Student: The target is a stress-responsive protein from bacteria, or possibly one domain of it. Target sequence: MLKHIVMWKFAPEAEGKTREENLDYVIGELKKLPAQIPQIRSMQIGKDVLGSEMSYDCGLIVEFDSLEDMRIYKDHPLHVAVSQYVKKVRTDRATVDFYD
The binder is an antibody Fv, with a heavy and a light variable domain. Starting design: VH: QVQLQESGPGLVKPSETLSLTCTVSGGSNSSDVISWGWIRQPPGKGLEWIGSIYPNGVALYNPSLKSRVTISVDTSKNQFSLKMNSMTAADTAVYYCARLESALTSGGTVTARNYFRYWGQGTLVTVSS VL: QSALTQPPSVSGAPGQRVAISCTGSSANIGSGNNVHWYQQLPRTAPKLLIYGNSNRASGVPDRFSGSQSGTSASLVITGLQPEDEADYFCQSEDSTTFAAVFGTGTKVTVL
What does the binder sit on?

Tutor: Mostly helical surface, plus the loop at target Ile37, Pro38 and Gln39. The site mixes greasy residues (target Ala35, Ile72, Pro77, Leu78) with polar Gln36 and charged Glu29, Lys32 and Asp75. Heavy-chain loops cover much of it, and light Phe98 packs on target Ile72, His76 and Pro77. Binder numbers simply count along each chain. Everything here, structures and outcomes alike, is computed; no assay has tested it.

Student: Take the mutant with isoleucine in place of heavy Tyr54 and aspartate in place of light Ser95. Tyr54 hydrogen-bonds to target Gln36 and packs on it and Leu78; Ser95 only grazes target Gln39 and Ile72. Would this disrupt binding?

Tutor: Yes, binding is predicted to be disrupted, so the starting design remains the best design so far. The modelled pose is too uncertain to read new contacts. Isoleucine cannot replace tyrosine's hydrogen bond, which may matter, but the two mutations are not separated.

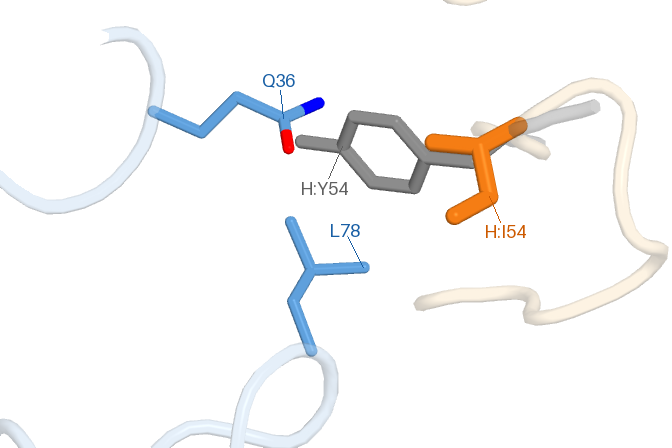
Isoleucine in place of heavy Tyr54 (orange, old side chain gray) near target Gln36 and Leu78 (blue). Throughout, dashed lines are the polar contacts of just the one model drawn; the discussion ignores those that don't recur across predictions.

Student: Next, tyrosine in place of heavy Leu60, which packs on target Pro77. My colleague thinks this mutant binds more poorly than the best design so far. Is that true?

Tutor: Your colleague is right, according to the prediction, and the mutation is dropped. No reliable pose shows where the tyrosine goes. A likely reason is size: the ring is bulkier than leucine.

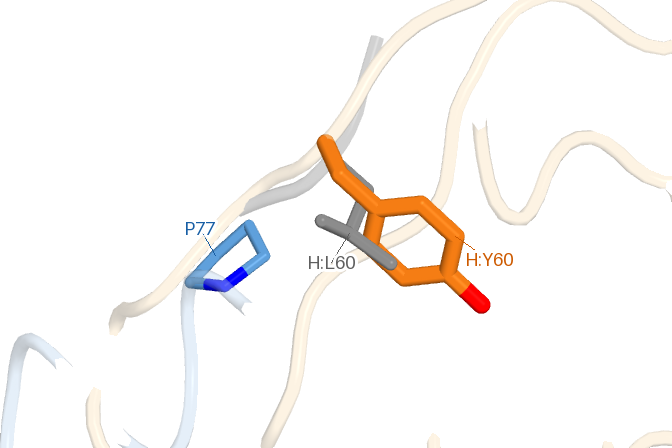
Tyrosine in place of heavy Leu60, with target Pro77.

Student: Now methionine in place of heavy Tyr54, with phenylalanine in place of heavy Leu60. The old pair covers target Gln36, Leu78 and Pro77, with Tyr54 hydrogen-bonding to Gln36. Keep, cut, or indifferent?

Tutor: Cut; binding is predicted to worsen. The new contacts can't be read with confidence. Methionine gives up the hydrogen bond and phenylalanine adds bulk, so either could contribute.

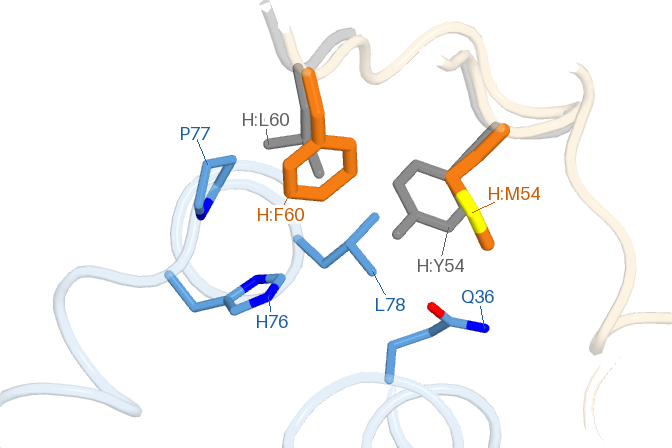
Methionine in place of heavy Tyr54 and phenylalanine in place of heavy Leu60, with target Gln36, His76, Pro77 and Leu78.

Student: I need a binder at least as good as the best design so far. This mutant has tyrosine in place of heavy Arg113 and glutamine in place of light Asn33. Arg113 hydrogen-bonds to the backbone of target Pro34 and Ala35 and packs on Ala35, Gln36 and Pro38; Asn33 just brushes Pro38. Does it clear the bar?

Tutor: No, it is predicted to fall short, and the best design so far is unchanged. The pose is unclear. Losing arginine's long, charged side chain is a plausible cause, though the light-chain mutation may share the blame.

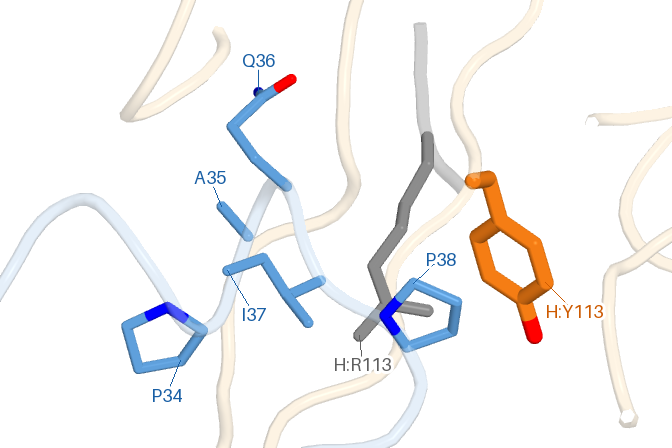
Tyrosine in place of heavy Arg113, with target Pro34, Ala35, Gln36, Ile37 and Pro38.

Student: Does lysine in place of heavy Ser102 strengthen or weaken the complex? The serine hydrogen-bonds to the backbone of target Ala35.

Tutor: It weakens it, by prediction, and is not carried forward. The model doesn't settle on a trustworthy position. Lysine is far longer than serine and charged, so it may not fit a spot held by a small side chain.

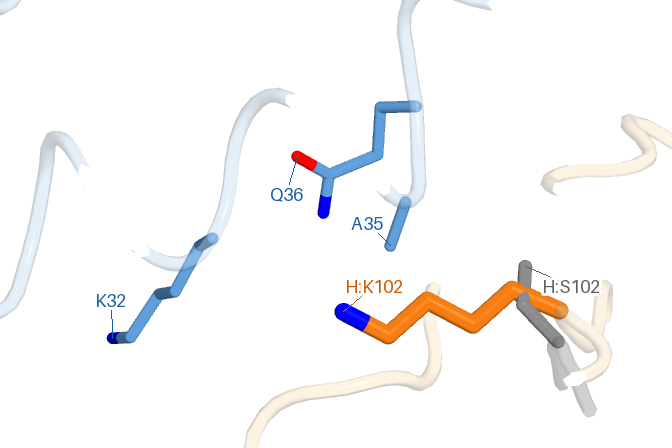
Lysine in place of heavy Ser102, with target Lys32, Ala35 and Gln36.

Student: Heavy Val58 packs on target Pro77 and Leu78. Does tryptophan in its place leave the binder better or worse than the best design so far?

Tutor: Worse, the prediction says, so valine stays. There is no dependable view of the new contacts. Tryptophan is greasy too, so the likelier problem is its size.

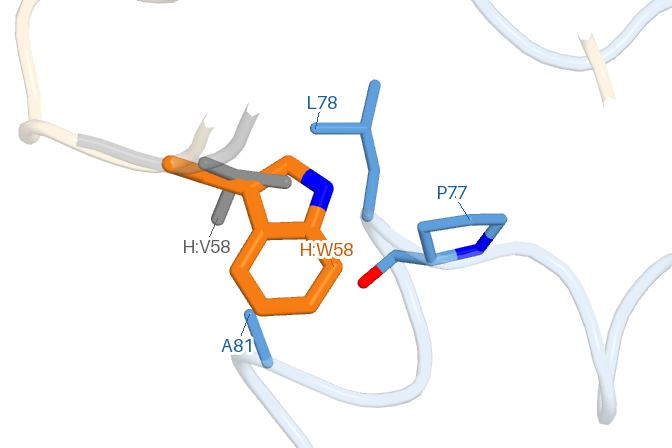
Tryptophan in place of heavy Val58, with target Pro77, Leu78 and Ala81.

Student: Would leucine in place of heavy Asp32, together with tyrosine in place of heavy Leu60, disrupt binding? Asp32 lightly touches target Lys32, and Leu60 packs on Pro77.

Tutor: Yes, disruption is predicted, and neither mutation is kept. The pose is again unreliable. Tyrosine at heavy 60 was already unfavorable alone, so it may suffice as an explanation; the effect of losing Asp32 remains unknown.

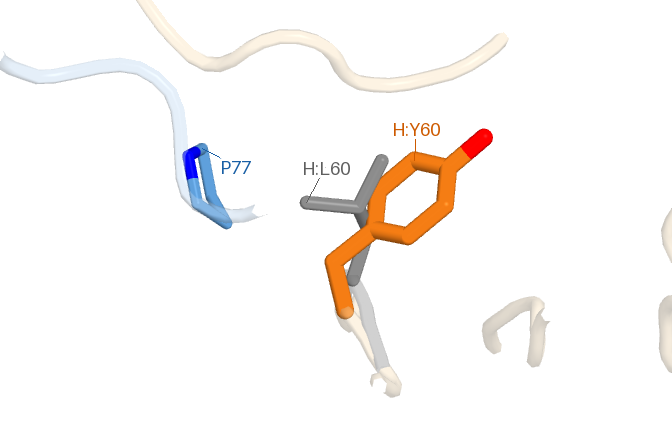
Tyrosine in place of heavy Leu60, with target Pro77, from the mutant that also has leucine in place of heavy Asp32.

Student: My colleague expects poorer binding from isoleucine in place of heavy Tyr54 plus aspartate in place of heavy Asn56. Tyr54 hydrogen-bonds to target Gln36 and packs on it and Leu78, while Asn56 hydrogen-bonds to target Glu29. Do you agree?

Tutor: Yes, the prediction sides with your colleague, and the starting design still leads. New contacts are not resolved. Aspartate would bring a negative charge towards negative Glu29, a possible penalty, but the heavy 54 change is mixed in.

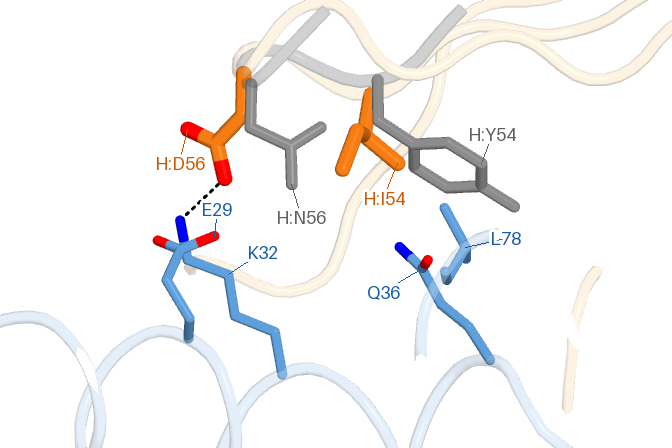
Isoleucine in place of heavy Tyr54 and aspartate in place of heavy Asn56, with target Glu29, Lys32, Gln36 and Leu78.

Student: Aspartate in place of light Phe98, which packs on target Ile72, His76 and Pro77: keep, cut, or indifferent?

Tutor: Cut; weaker binding is predicted. The model offers no firm placement for the aspartate. A small, charged side chain probably makes a poor substitute for an aromatic ring against Ile72 and Pro77.

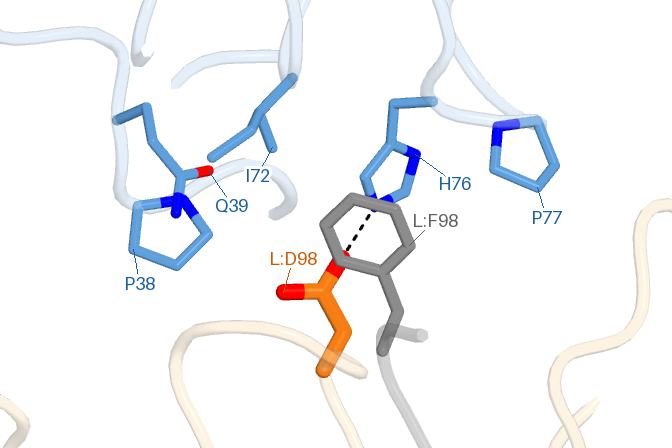
Aspartate in place of light Phe98, with target Pro38, Gln39, Ile72, His76 and Pro77.

Student: Now histidine in place of heavy Tyr54 and arginine in place of light Gly32. Tyr54 hydrogen-bonds to target Gln36 and packs on it and Leu78; Gly32 has no steady target contact. Is this mutant at least as good as the best design so far?

Tutor: Yes, and it is predicted to surpass it, so it becomes the best design so far. His54 keeps the packing but not the hydrogen bond. Arg32 forms salt bridges with target Asp65 and Asp69, a sensible pairing of opposite charges. That may explain the gain, though the mutations came together.

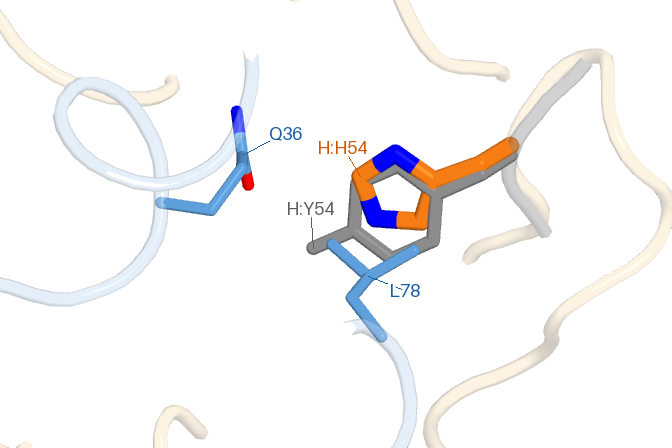
Histidine in place of heavy Tyr54, with target Gln36 and Leu78.

Student: From there, does histidine in place of heavy Asn114 strengthen or weaken the complex? Asn114 hydrogen-bonds to target Gln36.

Tutor: It is predicted to weaken it by a large margin, and asparagine stays. The new pose is too doubtful to interpret. Histidine is bulkier than asparagine, which may be the trouble.

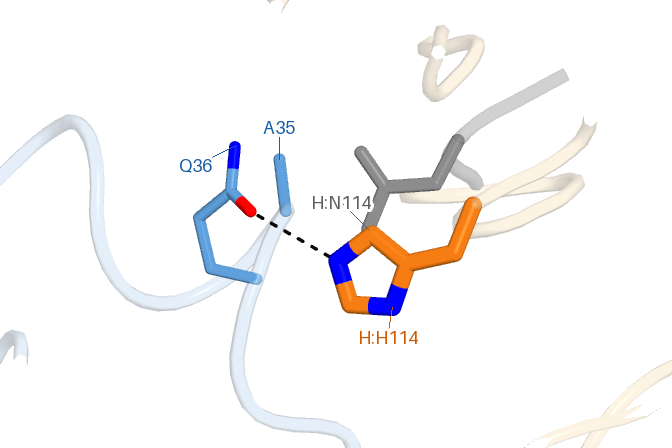
Histidine in place of heavy Asn114, with target Ala35 and Gln36.

Student: What about tyrosine in place of light Glu93, which hardly meets target Gln36? Better or worse than the best design so far?

Tutor: Far better, by prediction, and it is carried forward. Yet Tyr93 makes no steady target contact itself. Elsewhere, heavy Ser102 now packs on target Ala35, heavy Asn114 bonds to the backbone of Gln36, and the backbone of light Ser31 bonds to Gln39, while light Arg32 loses its salt bridge with Asp69. Direct contacts don't explain the gain.

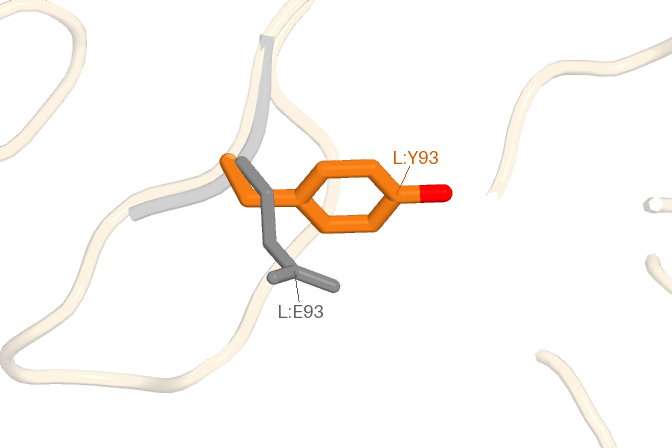
Tyrosine in place of light Glu93, with the old binder laid onto the new pose; no target residue is close enough to be drawn.

Student: Would aspartate in place of light Ser95, on its own this time, disrupt binding? The serine now hydrogen-bonds to target Gln39 and packs on Ile72.

Tutor: Yes, severely, according to the prediction, so serine is retained. Asp95 keeps both contacts, so they don't account for the loss. The added negative charge is one suspect, with acidic target residues such as Asp65 and Asp69 in the site.

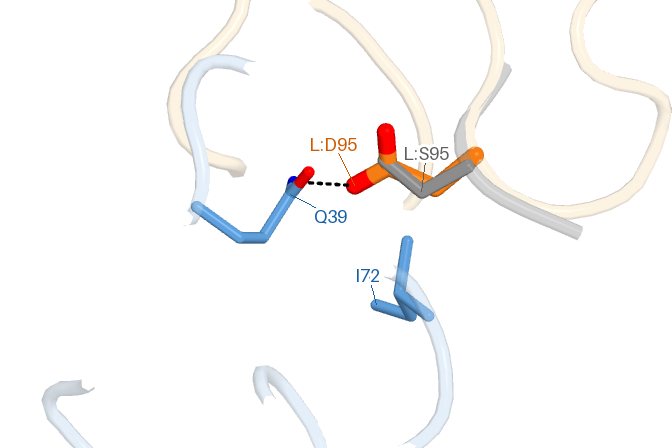
Aspartate in place of light Ser95, with target Gln39 and Ile72.

Student: My colleague predicts poorer binding from asparagine in place of heavy His54 with alanine in place of heavy Leu100. His54 packs on target Leu78; Leu100 has no steady target contact. Is that right?

Tutor: No, this mutant is predicted to bind more strongly, and it is the new best design so far. Asn54 only skims Leu78, and Ala100 still makes no steady contact. Heavy Val58 shifts its packing from target Pro77 to Ala81. These contacts don't clearly explain the improvement, nor which mutation drives it.

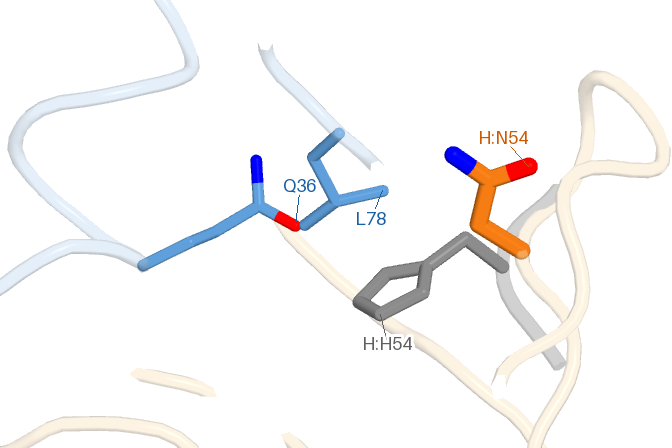
Asparagine in place of heavy His54, with target Gln36 and Leu78.

Student: Leucine in place of heavy Arg113 and alanine in place of light Ser31: keep, cut, or indifferent? Arg113 hydrogen-bonds to the backbone of target Pro34 and packs on Ala35, Gln36 and Pro38. Ser31 bonds to Gln39 through both its backbone and its side chain.

Tutor: Cut; binding is predicted to be far worse. Leu113 keeps the packing but loses the hydrogen bond, and Ala31 keeps only the backbone one. Losing polar side chains probably hurts, but the two losses can't be weighed separately.

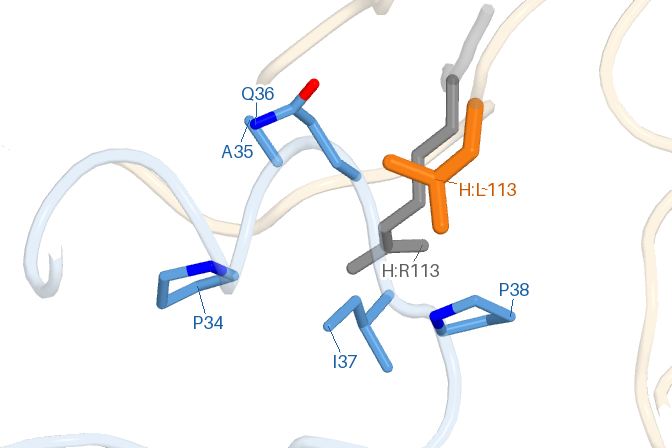
Leucine in place of heavy Arg113, with target Pro34, Ala35, Gln36, Ile37 and Pro38.

Student: Then isoleucine in place of heavy Leu60 and tyrosine in place of light Phe98. Leu60 packs on target Pro77, and Phe98 on Asp75, His76 and Pro77. Does this mutant clear the bar?

Tutor: Yes, it is predicted to exceed the best design so far and replaces it. Ile60 still packs on Pro77. Tyr98 keeps the old packing, adds Ile72, and hydrogen-bonds to that residue's backbone. An aromatic ring with a polar group plausibly helps here, though isoleucine's share is unknown.

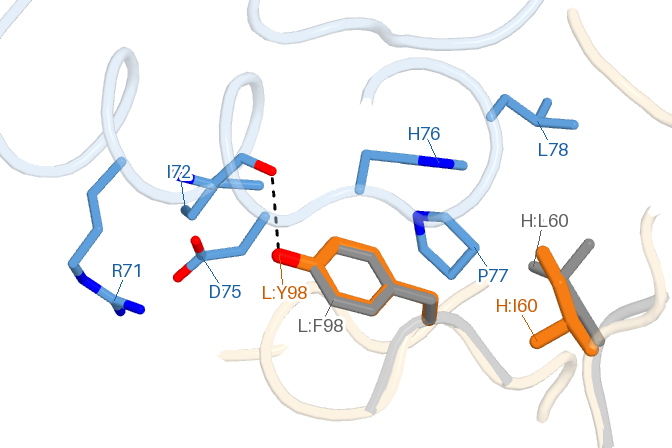
Isoleucine in place of heavy Leu60 and tyrosine in place of light Phe98, with target Arg71, Ile72, Asp75, His76, Pro77 and Leu78.

Student: So which design is the overall best?

Tutor: This last one, predicted to be far better than the start. It carries asparagine at heavy 54, isoleucine at heavy 60, alanine at heavy 100, arginine at light 32, and tyrosine at light 93 and 98. Final design: VH: QVQLQESGPGLVKPSETLSLTCTVSGGSNSSDVISWGWIRQPPGKGLEWIGSINPNGVAIYNPSLKSRVTISVDTSKNQFSLKMNSMTAADTAVYYCARAESALTSGGTVTARNYFRYWGQGTLVTVSS VL: QSALTQPPSVSGAPGQRVAISCTGSSANIGSRNNVHWYQQLPRTAPKLLIYGNSNRASGVPDRFSGSQSGTSASLVITGLQPEDEADYFCQSYDSTTYAAVFGTGTKVTVL

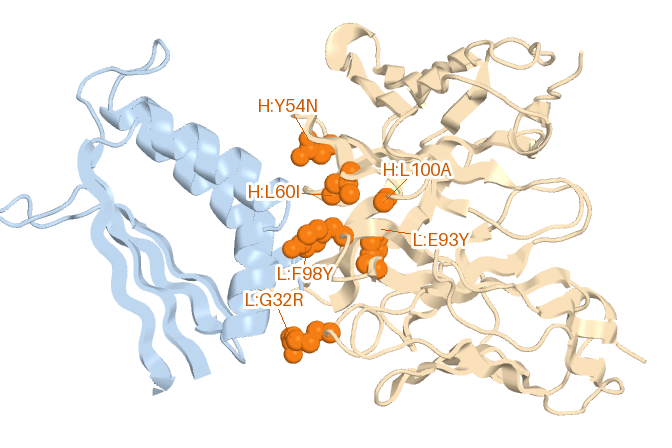
The whole final complex, with the target pale blue, the binder pale orange, and the side chains that differ from the start as orange spheres.

Student: What does this target want from a binder?

Tutor: The predictions favor compact greasy side chains at heavy 58 and 60, against target Pro77 and its neighbors: valine at 58, leucine or isoleucine at 60, and no large aromatics. Light 98 wants an aromatic, with tyrosine in the best design and aspartate disfavored.

Around target Pro34 to Gln39, they favor polar side chains that reach the backbone: heavy Ser102, Arg113 and Asn114. Every replacement tried there fares worse, though both at 113 came with a light-chain change. Light Ser31 and Ser95 bond to target Gln39; aspartate at 95 is best avoided.

Heavy 54 is less settled. Histidine and asparagine appear in improved mutants, isoleucine and methionine in poorer ones, always with a partner mutation. Heavy Asn56 bonds to target Glu29, and aspartate there is doubtful rather than excluded. Light Arg32 arrived with a gain, but in the final model its salt bridges are gone: it bonds to the backbone of target Pro38 and lies close to like-charged Arg41. Treat it as promising, not proven. Finally, tyrosine at light 93 is a reminder that a residue can matter without touching the target.